# Nanobody mutations against a gammaproteobacterial NAD(P)-binding domain-containing protein

A tryptophan on a helix, with leucine, proline and phenylalanine nearby, is the landmark of this site on an NAD(P)-binding domain-containing protein from Gammaproteobacteria. The structures and binding effects described here, however plausible, are computed rather than measured.

Target sequence: MNDIAIVLGATGAVGKQLVRQLSVRADISRVIVISRRDLALSDEFAGADIAKLDLKVVDFQQLEQQVRSLIPADSLAFIALGTTQKQAGSQAAFRQIDHELAVAFARACKSAAVARLGVITAVGANVNSLSFYSRVKGEVERDIQALDLPSVFFARPSLLLGRPDDGRFAEKLTYMVFRPLTPWLPKAIRPVSVQCVAAAMLNVAYDADIDSAAFILTNAQIHQRCS

Starting nanobody: QVQLVETGGGSVQAGDSLTLSCAASERIDDLIFMGWYRQVPGKEREPVAALFVPKDITNYADSVEGRFTISRDNAKNTMYLRMSSLKPEDTAVYYCAAVEYGSWSASDIYWGQGTQVTVSS

Here is the predicted structure of the unmutated complex.
Amino acid sequence: MNDIAIVLGATGAVGKQLVRQLSVRADISRVIVISRRDLALSDEFAGADIAKLDLKVVDFQQLEQQVRSLIPADSLAFIALGTTQKQAGSQAAFRQIDHELAVAFARACKSAAVARLGVITAVGANVNSLSFYSRVKGEVERDIQALDLPSVFFARPSLLLGRPDDGRFAEKLTYMVFRPLTPWLPKAIRPVSVQCVAAAMLNVAYDADIDSAAFILTNAQIHQRCS
Amino acid sequence: QVQLVETGGGSVQAGDSLTLSCAASERIDDLIFMGWYRQVPGKEREPVAALFVPKDITNYADSVEGRFTISRDNAKNTMYLRMSSLKPEDTAVYYCAAVEYGSWSASDIYWGQGTQVTVSS
Repeated sequence: MNDIAIVLGATGAVGKQLVRQLSVRADISRVIVISRRDLALSDEFAGADIAKLDLKVVDFQQLEQQVRSLIPADSLAFIALGTTQKQAGSQAAFRQIDHELAVAFARACKSAAVARLGVITAVGANVNSLSFYSRVKGEVERDIQALDLPSVFFARPSLLLGRPDDGRFAEKLTYMVFRPLTPWLPKAIRPVSVQCVAAAMLNVAYDADIDSAAFILTNAQIHQRCS
Repeated sequence: QVQLVETGGGSVQAGDSLTLSCAASERIDDLIFMGWYRQVPGKEREPVAALFVPKDITNYADSVEGRFTISRDNAKNTMYLRMSSLKPEDTAVYYCAAVEYGSWSASDIYWGQGTQVTVSS
């Protein structure tokens, strides 16, 4: 296993946690952060070992082409993209951003011979879903699986909770609304912290006993593997 | 932006039934969560019933278990709360809440304006 990790979607809620948790591992020497814009790394990734972070600014309209030379062979790769229909402006724009970028990066990971690719999708991801969001996430899973990477896994979290002290008021409000419901929900749909999702994804990324070409990390397994 | 409109509140006698409706401006299948909360003046808003859309899972507060039932009509983008065996303690303003899929920002928690339910002895 190579000592280098590469993260697409690093500024998202789970992506930040992936970068932080990877950077403090003794067996990781470098975390490549793919971004469409310049970042103040110490501000963006407080708590990370900044000396290990390697920022690469790329044009997302040429994502596959520009990242092909940036992905080391045998590295661990992660796709932690996330947007909403509201932020994208339309269903078509959401699909182009979330599906097209994820698949383009996965193609580059295949070409670079990464050791393992972890992808965040969502609970309910299914190409036959009546939900537009769930259908797009299911199509991401289908189309990345069709690339035949030697090892890929899909993390399917339920509703994500940020840390209450993360400094973002809106995440604190979601946490307060859902905290009373959490004890009475089964693990299959129980809201899950972004820290827990990242920890579970790393737990799977380093699990040598997972030998399937495509592994589904369910929300229940996320709760199990992060505790 | 999801708009939620509650209807169906009113005054009833203890033991009666009442059904609340929550009409959403979005398809229910594009939401990850819908739920009913209630609030008595001077107290915090408390959860009553929850619908987790991906697997159609429902849960209820202990105080309403067995008496209240959540359901939905996807064609009308409407969630319902059927309340039976109503007690004076069920008197409150009832709010529906919803959360969109893919939101990693809690600013996407949407609330209706509320509907009053009054249960007389």

Numbering is sequential along each chain and follows no antibody scheme. Each trial mutates the parent sequence, the best design so far, and is compared with it.

## Trial 1. Alanine 106 to glycine

Ala106, in the binder's CDR3 loop, rests on target Leu173 and hydrogen-bonds through its backbone to Thr174. Removing its methyl group leaves predicted binding about the same. Glycine only grazes target Glu171, suggesting that the old contacts contribute little.

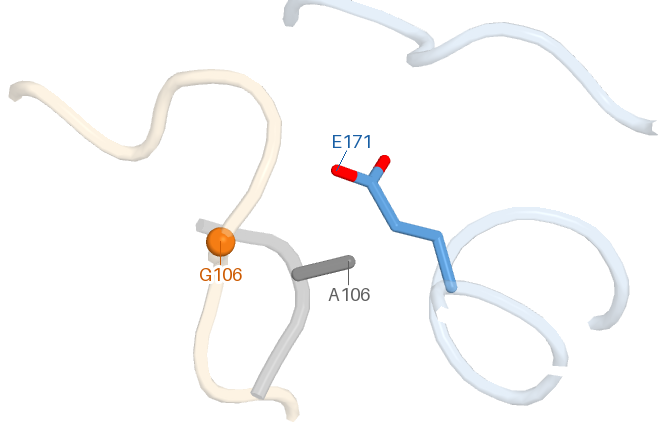
Alanine 106 (gray) to glycine (orange) near target Glu171 (blue), with the old binder overlaid on the new pose. Dashes in these pictures mark polar contacts in a single prediction; some don't hold up in repeat predictions, and the text doesn't count them.

## Trial 2. Alanine 106 to serine

The same alanine, beside target Leu173 and Thr174, receives a hydroxyl group. The prediction is essentially unchanged. Serine also just brushes Glu171, while binder Phe33 and Val99 gain contact with target Leu159 without evident benefit.

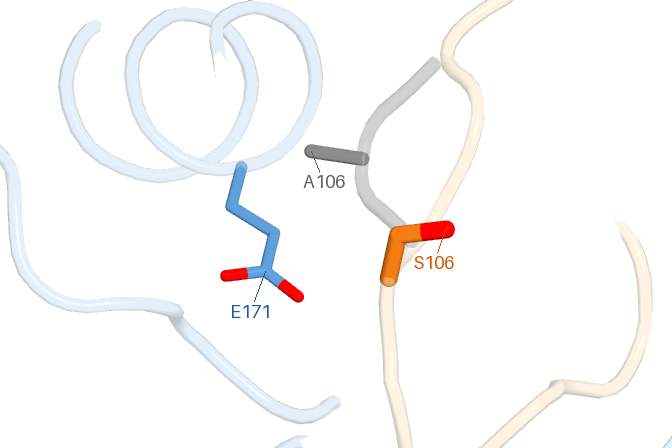
Alanine 106 to serine near target Glu171, with the old binder overlaid on the new pose.

## Trial 3. Aspartate 29 to serine, tyrosine 101 to arginine, tryptophan 104 to isoleucine

In CDR1, Asp29 contacts target Leu130 and Ser131. In CDR3, Tyr101 lies against target Tyr133 and hydrogen-bonds to Ser134, while Trp104 meets Leu160. The combination comes out level in the prediction.

Arginine preserves both tyrosine contacts and bonds to the target's Val123 backbone, serine keeps Ser131, and isoleucine touches Leu160 and Ala13. This continuity may explain the tolerance, although binder Arg27 loses its hydrogen bond to target Leu130.

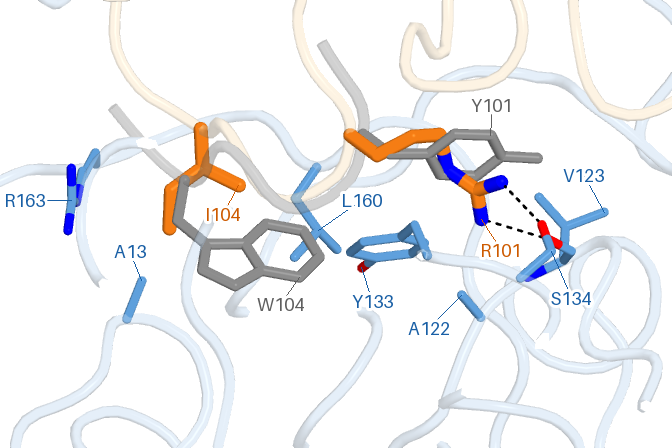
Tryptophan 104 to isoleucine and tyrosine 101 to arginine, with target Ala13, Val123, Tyr133, Ser134 and Leu160.

## Trial 4. Isoleucine 57 to arginine

Ile57 in CDR2 leans on target Ile189. The mutant is predicted to bind about as well as the parent sequence. Arginine reaches both Ile189 and Pro186, perhaps offsetting the loss of binder Arg27's hydrogen bond and binder Asp108's salt bridge to target Lys86.

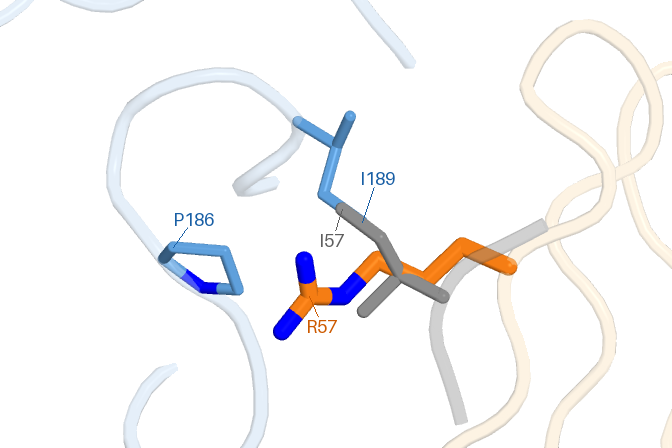
Isoleucine 57 to arginine, with target Pro186 and Ile189.

## Trial 5. Serine 107 to tryptophan

Ser107 in CDR3 has no consistent partner on the target. Predicted binding hardly moves with the mutation. Tryptophan meets target Ala170 and binder Asp30 meets target Tyr133, but the Lys86 salt bridge disappears, so the effects may cancel.

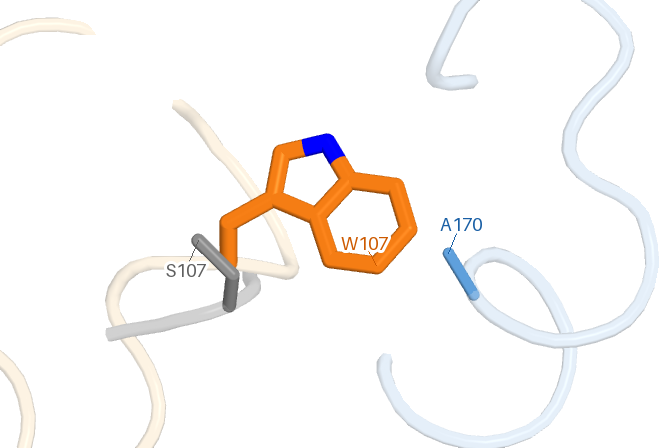
Serine 107 to tryptophan, with target Ala170.

## Trial 6. Aspartate 29 to glutamine, lysine 55 to tryptophan, asparagine 59 to valine

Binder Asp29 sits by target Leu130 and Ser131. In CDR2, Lys55 touches target Ile189, and Asn59 contacts Trp184 and Leu185, bonding to the tryptophan's backbone. Together the mutations are predicted to be neutral.

The new tryptophan spans target Val123 and Ile189, and valine meets Leu181 and Trp184. Glutamine only skims Ser131. Added nonpolar contact may balance the lost hydrogen bonds and Lys86 salt bridge.

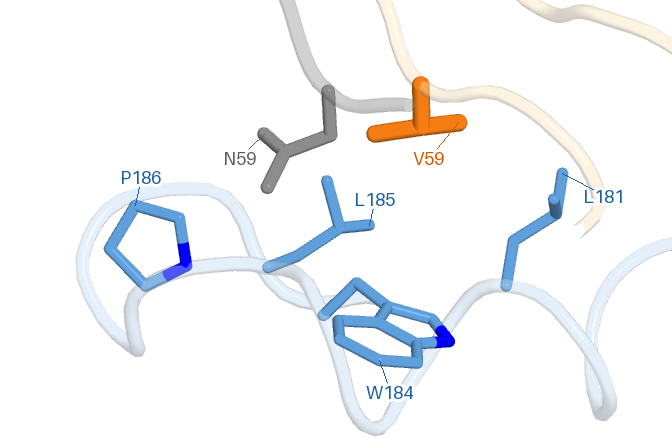
Asparagine 59 to valine, with target Leu181, Trp184, Leu185 and Pro186.

## Trial 7. Aspartate 30 to proline, phenylalanine 52 to serine, tyrosine 101 to glutamine

Asp30 in CDR1 bonds to the target's Phe132 backbone, Phe52 in CDR2 covers Ile189, and Tyr101 in CDR3 engages Tyr133 and Ser134. This set is predicted to impair binding. No reliable pose emerges. A constrained loop or the removal of either aromatic ring could be responsible, but the effects cannot be separated.

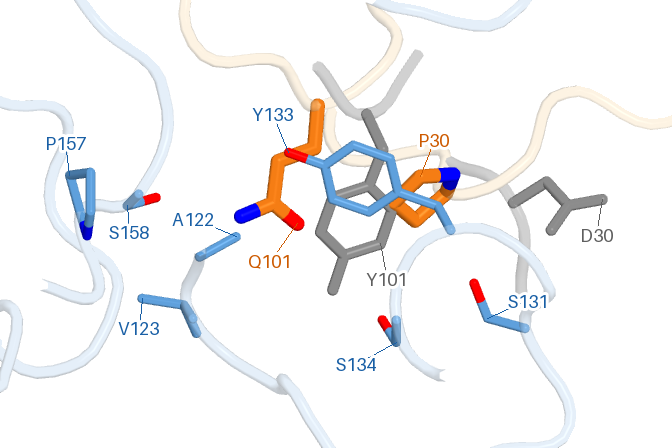
Tyrosine 101 to glutamine and aspartate 30 to proline, with target Val123, Ser131, Tyr133 and Ser134.

## Trial 8. Isoleucine 109 to asparagine

Ile109 in CDR3 lies against target Leu173 and Val177. The swap makes little difference to the prediction. Asparagine touches Thr174 and Val177, so this spot apparently accepts a polar group. The starting nanobody remains the parent sequence.

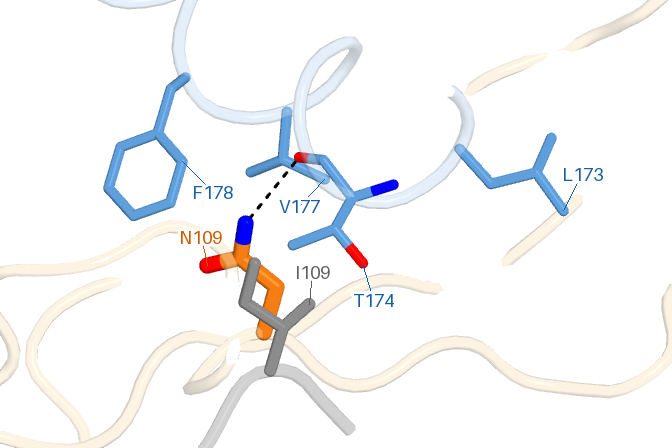
Isoleucine 109 to asparagine, with target Leu173, Thr174, Val177 and Phe178.

## Trial 9. Glycine 102 to asparagine

Gly102 in CDR3 makes only glancing contact with target Thr83, Thr84 and Tyr133. The mutation is predicted to improve binding and joins the parent sequence.

Asparagine settles against target Gly82 and Thr83, hydrogen-bonding to the Thr83 backbone, Asp98 and Lys137. Binder Glu100 also bonds to the target's Gln85 backbone. An amide can both donate and accept hydrogen bonds, and filling this polar space probably outweighs losses that include the Lys86 salt bridge.

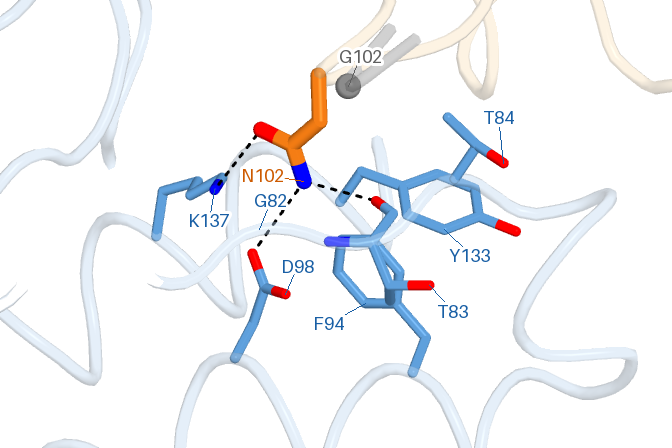
Glycine 102 to asparagine, with target Gly82, Thr83, Asp98 and Lys137.

## Trial 10. Tyrosine 101 to valine

Binder Tyr101 still rests on target Tyr133 and bonds to Ser134. With valine, the design is predicted to bind far worse. It cannot be placed on the target with confidence. A short, branched, nonpolar side chain presumably lacks both the reach and the hydrogen bonding that this position uses.

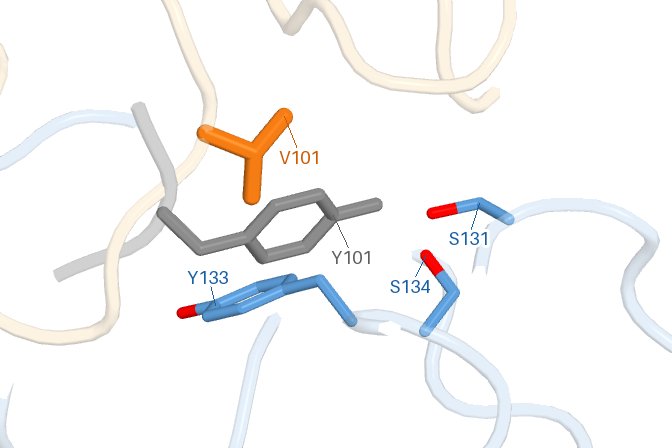
Tyrosine 101 to valine, with target Ser131, Tyr133 and Ser134.

## Trial 11. Tyrosine 101 to isoleucine, serine 105 to lysine, serine 107 to arginine

Within CDR3, Tyr101 engages target Tyr133 and Ser134, while Ser105 and Ser107 lightly touch Thr174 and Lys86, respectively. The mutant comes out far behind in the prediction, again without a dependable pose. Isoleucine resembles valine, making position 101 a likely cause, though the added positive charges may contribute.

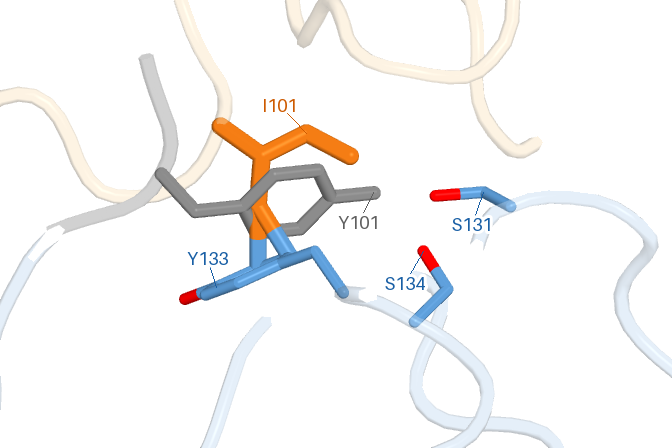
Tyrosine 101 to isoleucine, with target Ser131, Tyr133 and Ser134.

## Trial 12. Asparagine 102 to serine, tryptophan 104 to glutamine, alanine 106 to leucine

Binder Asn102 bonds to target Thr83, Asp98 and Lys137. Trp104 now contacts target Ala13, Leu160 and Gly162, and Ala106 meets Glu171 and Thr174. These CDR3 mutations are predicted to improve binding greatly, and all three enter the parent sequence.

The pose shifts. Serine nestles against target Thr84, Phe94 and Tyr133 and bonds to the Gln85 backbone. Glutamine bonds to the backbone of target Pro157 and Ser158, while leucine sits among Leu159, Leu161, Phe178 and Pro191. Both also form backbone-to-backbone hydrogen bonds with target Leu160. Pairing with this loop while covering a hydrophobic patch plausibly explains the gain, but no single mutation can be credited.

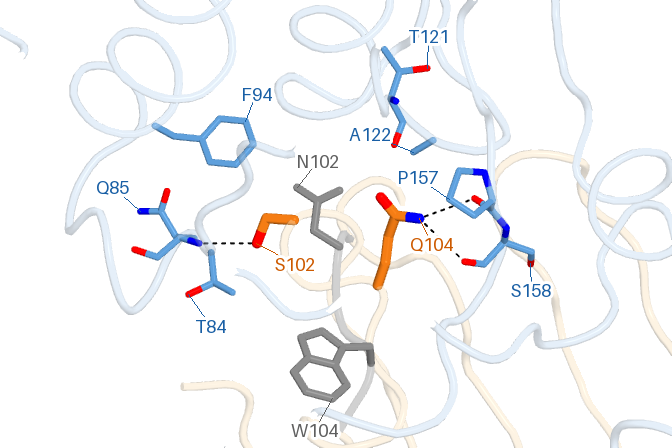
Tryptophan 104 to glutamine and asparagine 102 to serine near target Thr84, Gln85, Phe94, Pro157 and Ser158, with the old binder overlaid on the new pose.

## Trial 13. Arginine 27 to tyrosine

Arg27 in CDR1 only just reaches target Leu130. The mutation is predicted to impair binding severely. Tyrosine finds no lasting partner and the pose moves: binder Ser102 leaves target Phe94 and Tyr133, and binder Gln104 loses its bond to Pro157. The local contacts do not explain these distant changes.

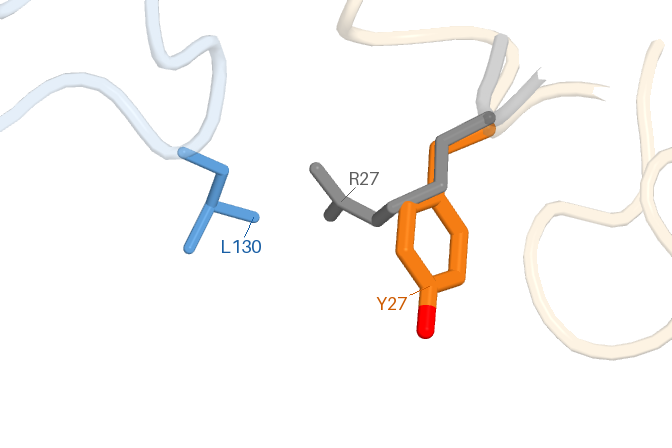
Arginine 27 to tyrosine, with target Leu130.

## Trial 14. Arginine 27 to tyrosine, isoleucine 32 to leucine, isoleucine 57 to leucine

In CDR1, Arg27 grazes target Leu130 and Ile32 contacts Ser158 and Leu159. Ile57 in CDR2 meets Ile189. In the prediction, this design comes out far behind. The leucines keep Leu159 and Ile189, but the pose shifts and the Pro157 bond disappears again. Tyrosine 27 alone causes a large drop, so the leucines cannot be judged.

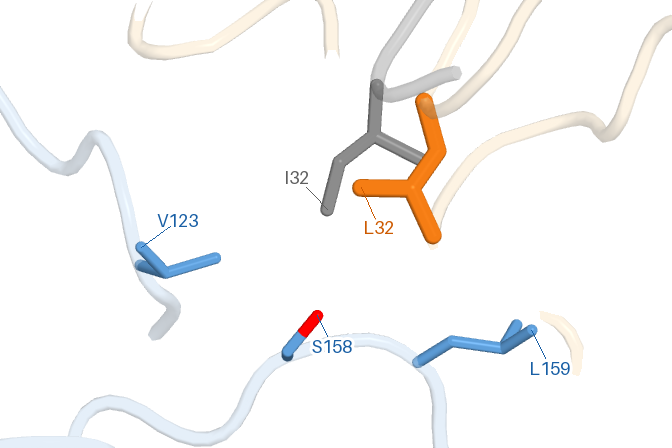
Isoleucine 32 to leucine, with target Val123, Ser158 and Leu159.

## Trial 15. Lysine 55 to phenylalanine

Lys55 in CDR2 now rests on target Val123. The mutant is predicted to bind much worse. Phenylalanine touches Val123 and Ile189, but binder Asp30 loses its bond to target Ser131, and binder Gln104 its packing against Leu160. Since tryptophan is tolerated here in trial 6, the cost of a ring may depend on the pose or the accompanying mutations.

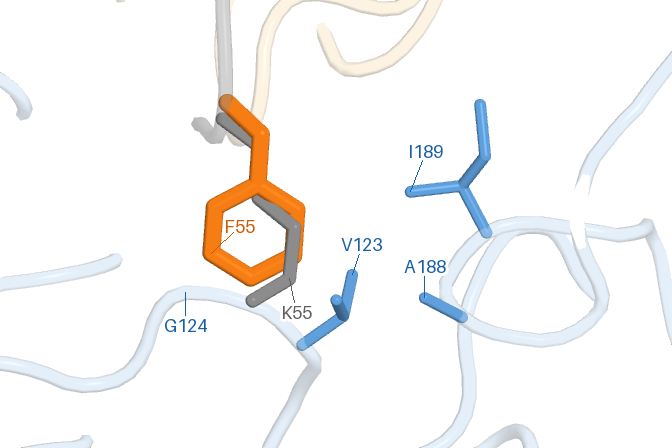
Lysine 55 to phenylalanine, with target Val123, Gly124, Ala188 and Ile189.

## What this target wants

The best design is that of trial 12, which differs from the start by glycine 102 to serine, tryptophan 104 to glutamine and alanine 106 to leucine. It is predicted to bind far better than the start, with moderate confidence in the modelled interface.

Final nanobody: QVQLVETGGGSVQAGDSLTLSCAASERIDDLIFMGWYRQVPGKEREPVAALFVPKDITNYADSVEGRFTISRDNAKNTMYLRMSSLKPEDTAVYYCAAVEYSSQSLSDIYWGQGTQVTVSS

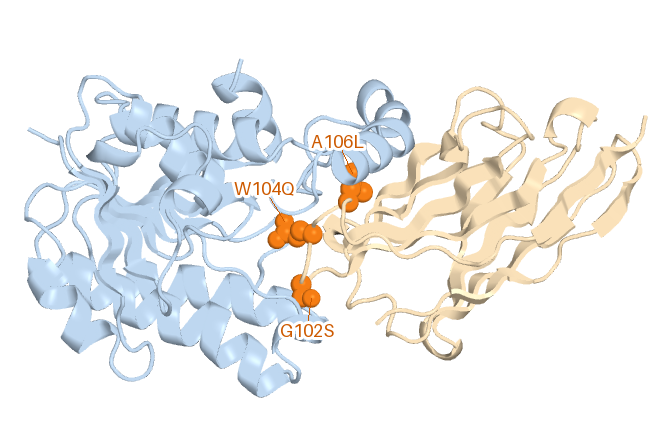
The final complex, with the target pale blue, the binder pale orange and the side chains that differ from the start as orange spheres.

The predictions favor an interface centered on CDR3. Position 101 suits a long hydrogen-bonding side chain beside target Tyr133, either tyrosine or, in one combination, arginine. Position 102 favors a compact polar residue, and serine there does best as a set with glutamine 104 against the target's backbone and leucine 106 in the hydrophobic patch. Around them, binder Phe33, Tyr37, Pro47, Phe52 and Trp111 cover the nonpolar surface from target Val177 through Trp184 to Ile189, though none is tested alone.

The predictions argue against branched nonpolar residues at 101 and, in the final pose, against tyrosine at 27 or phenylalanine at 55. Extra contact from a larger side chain at 57 or 107 brings no predicted gain in the starting design.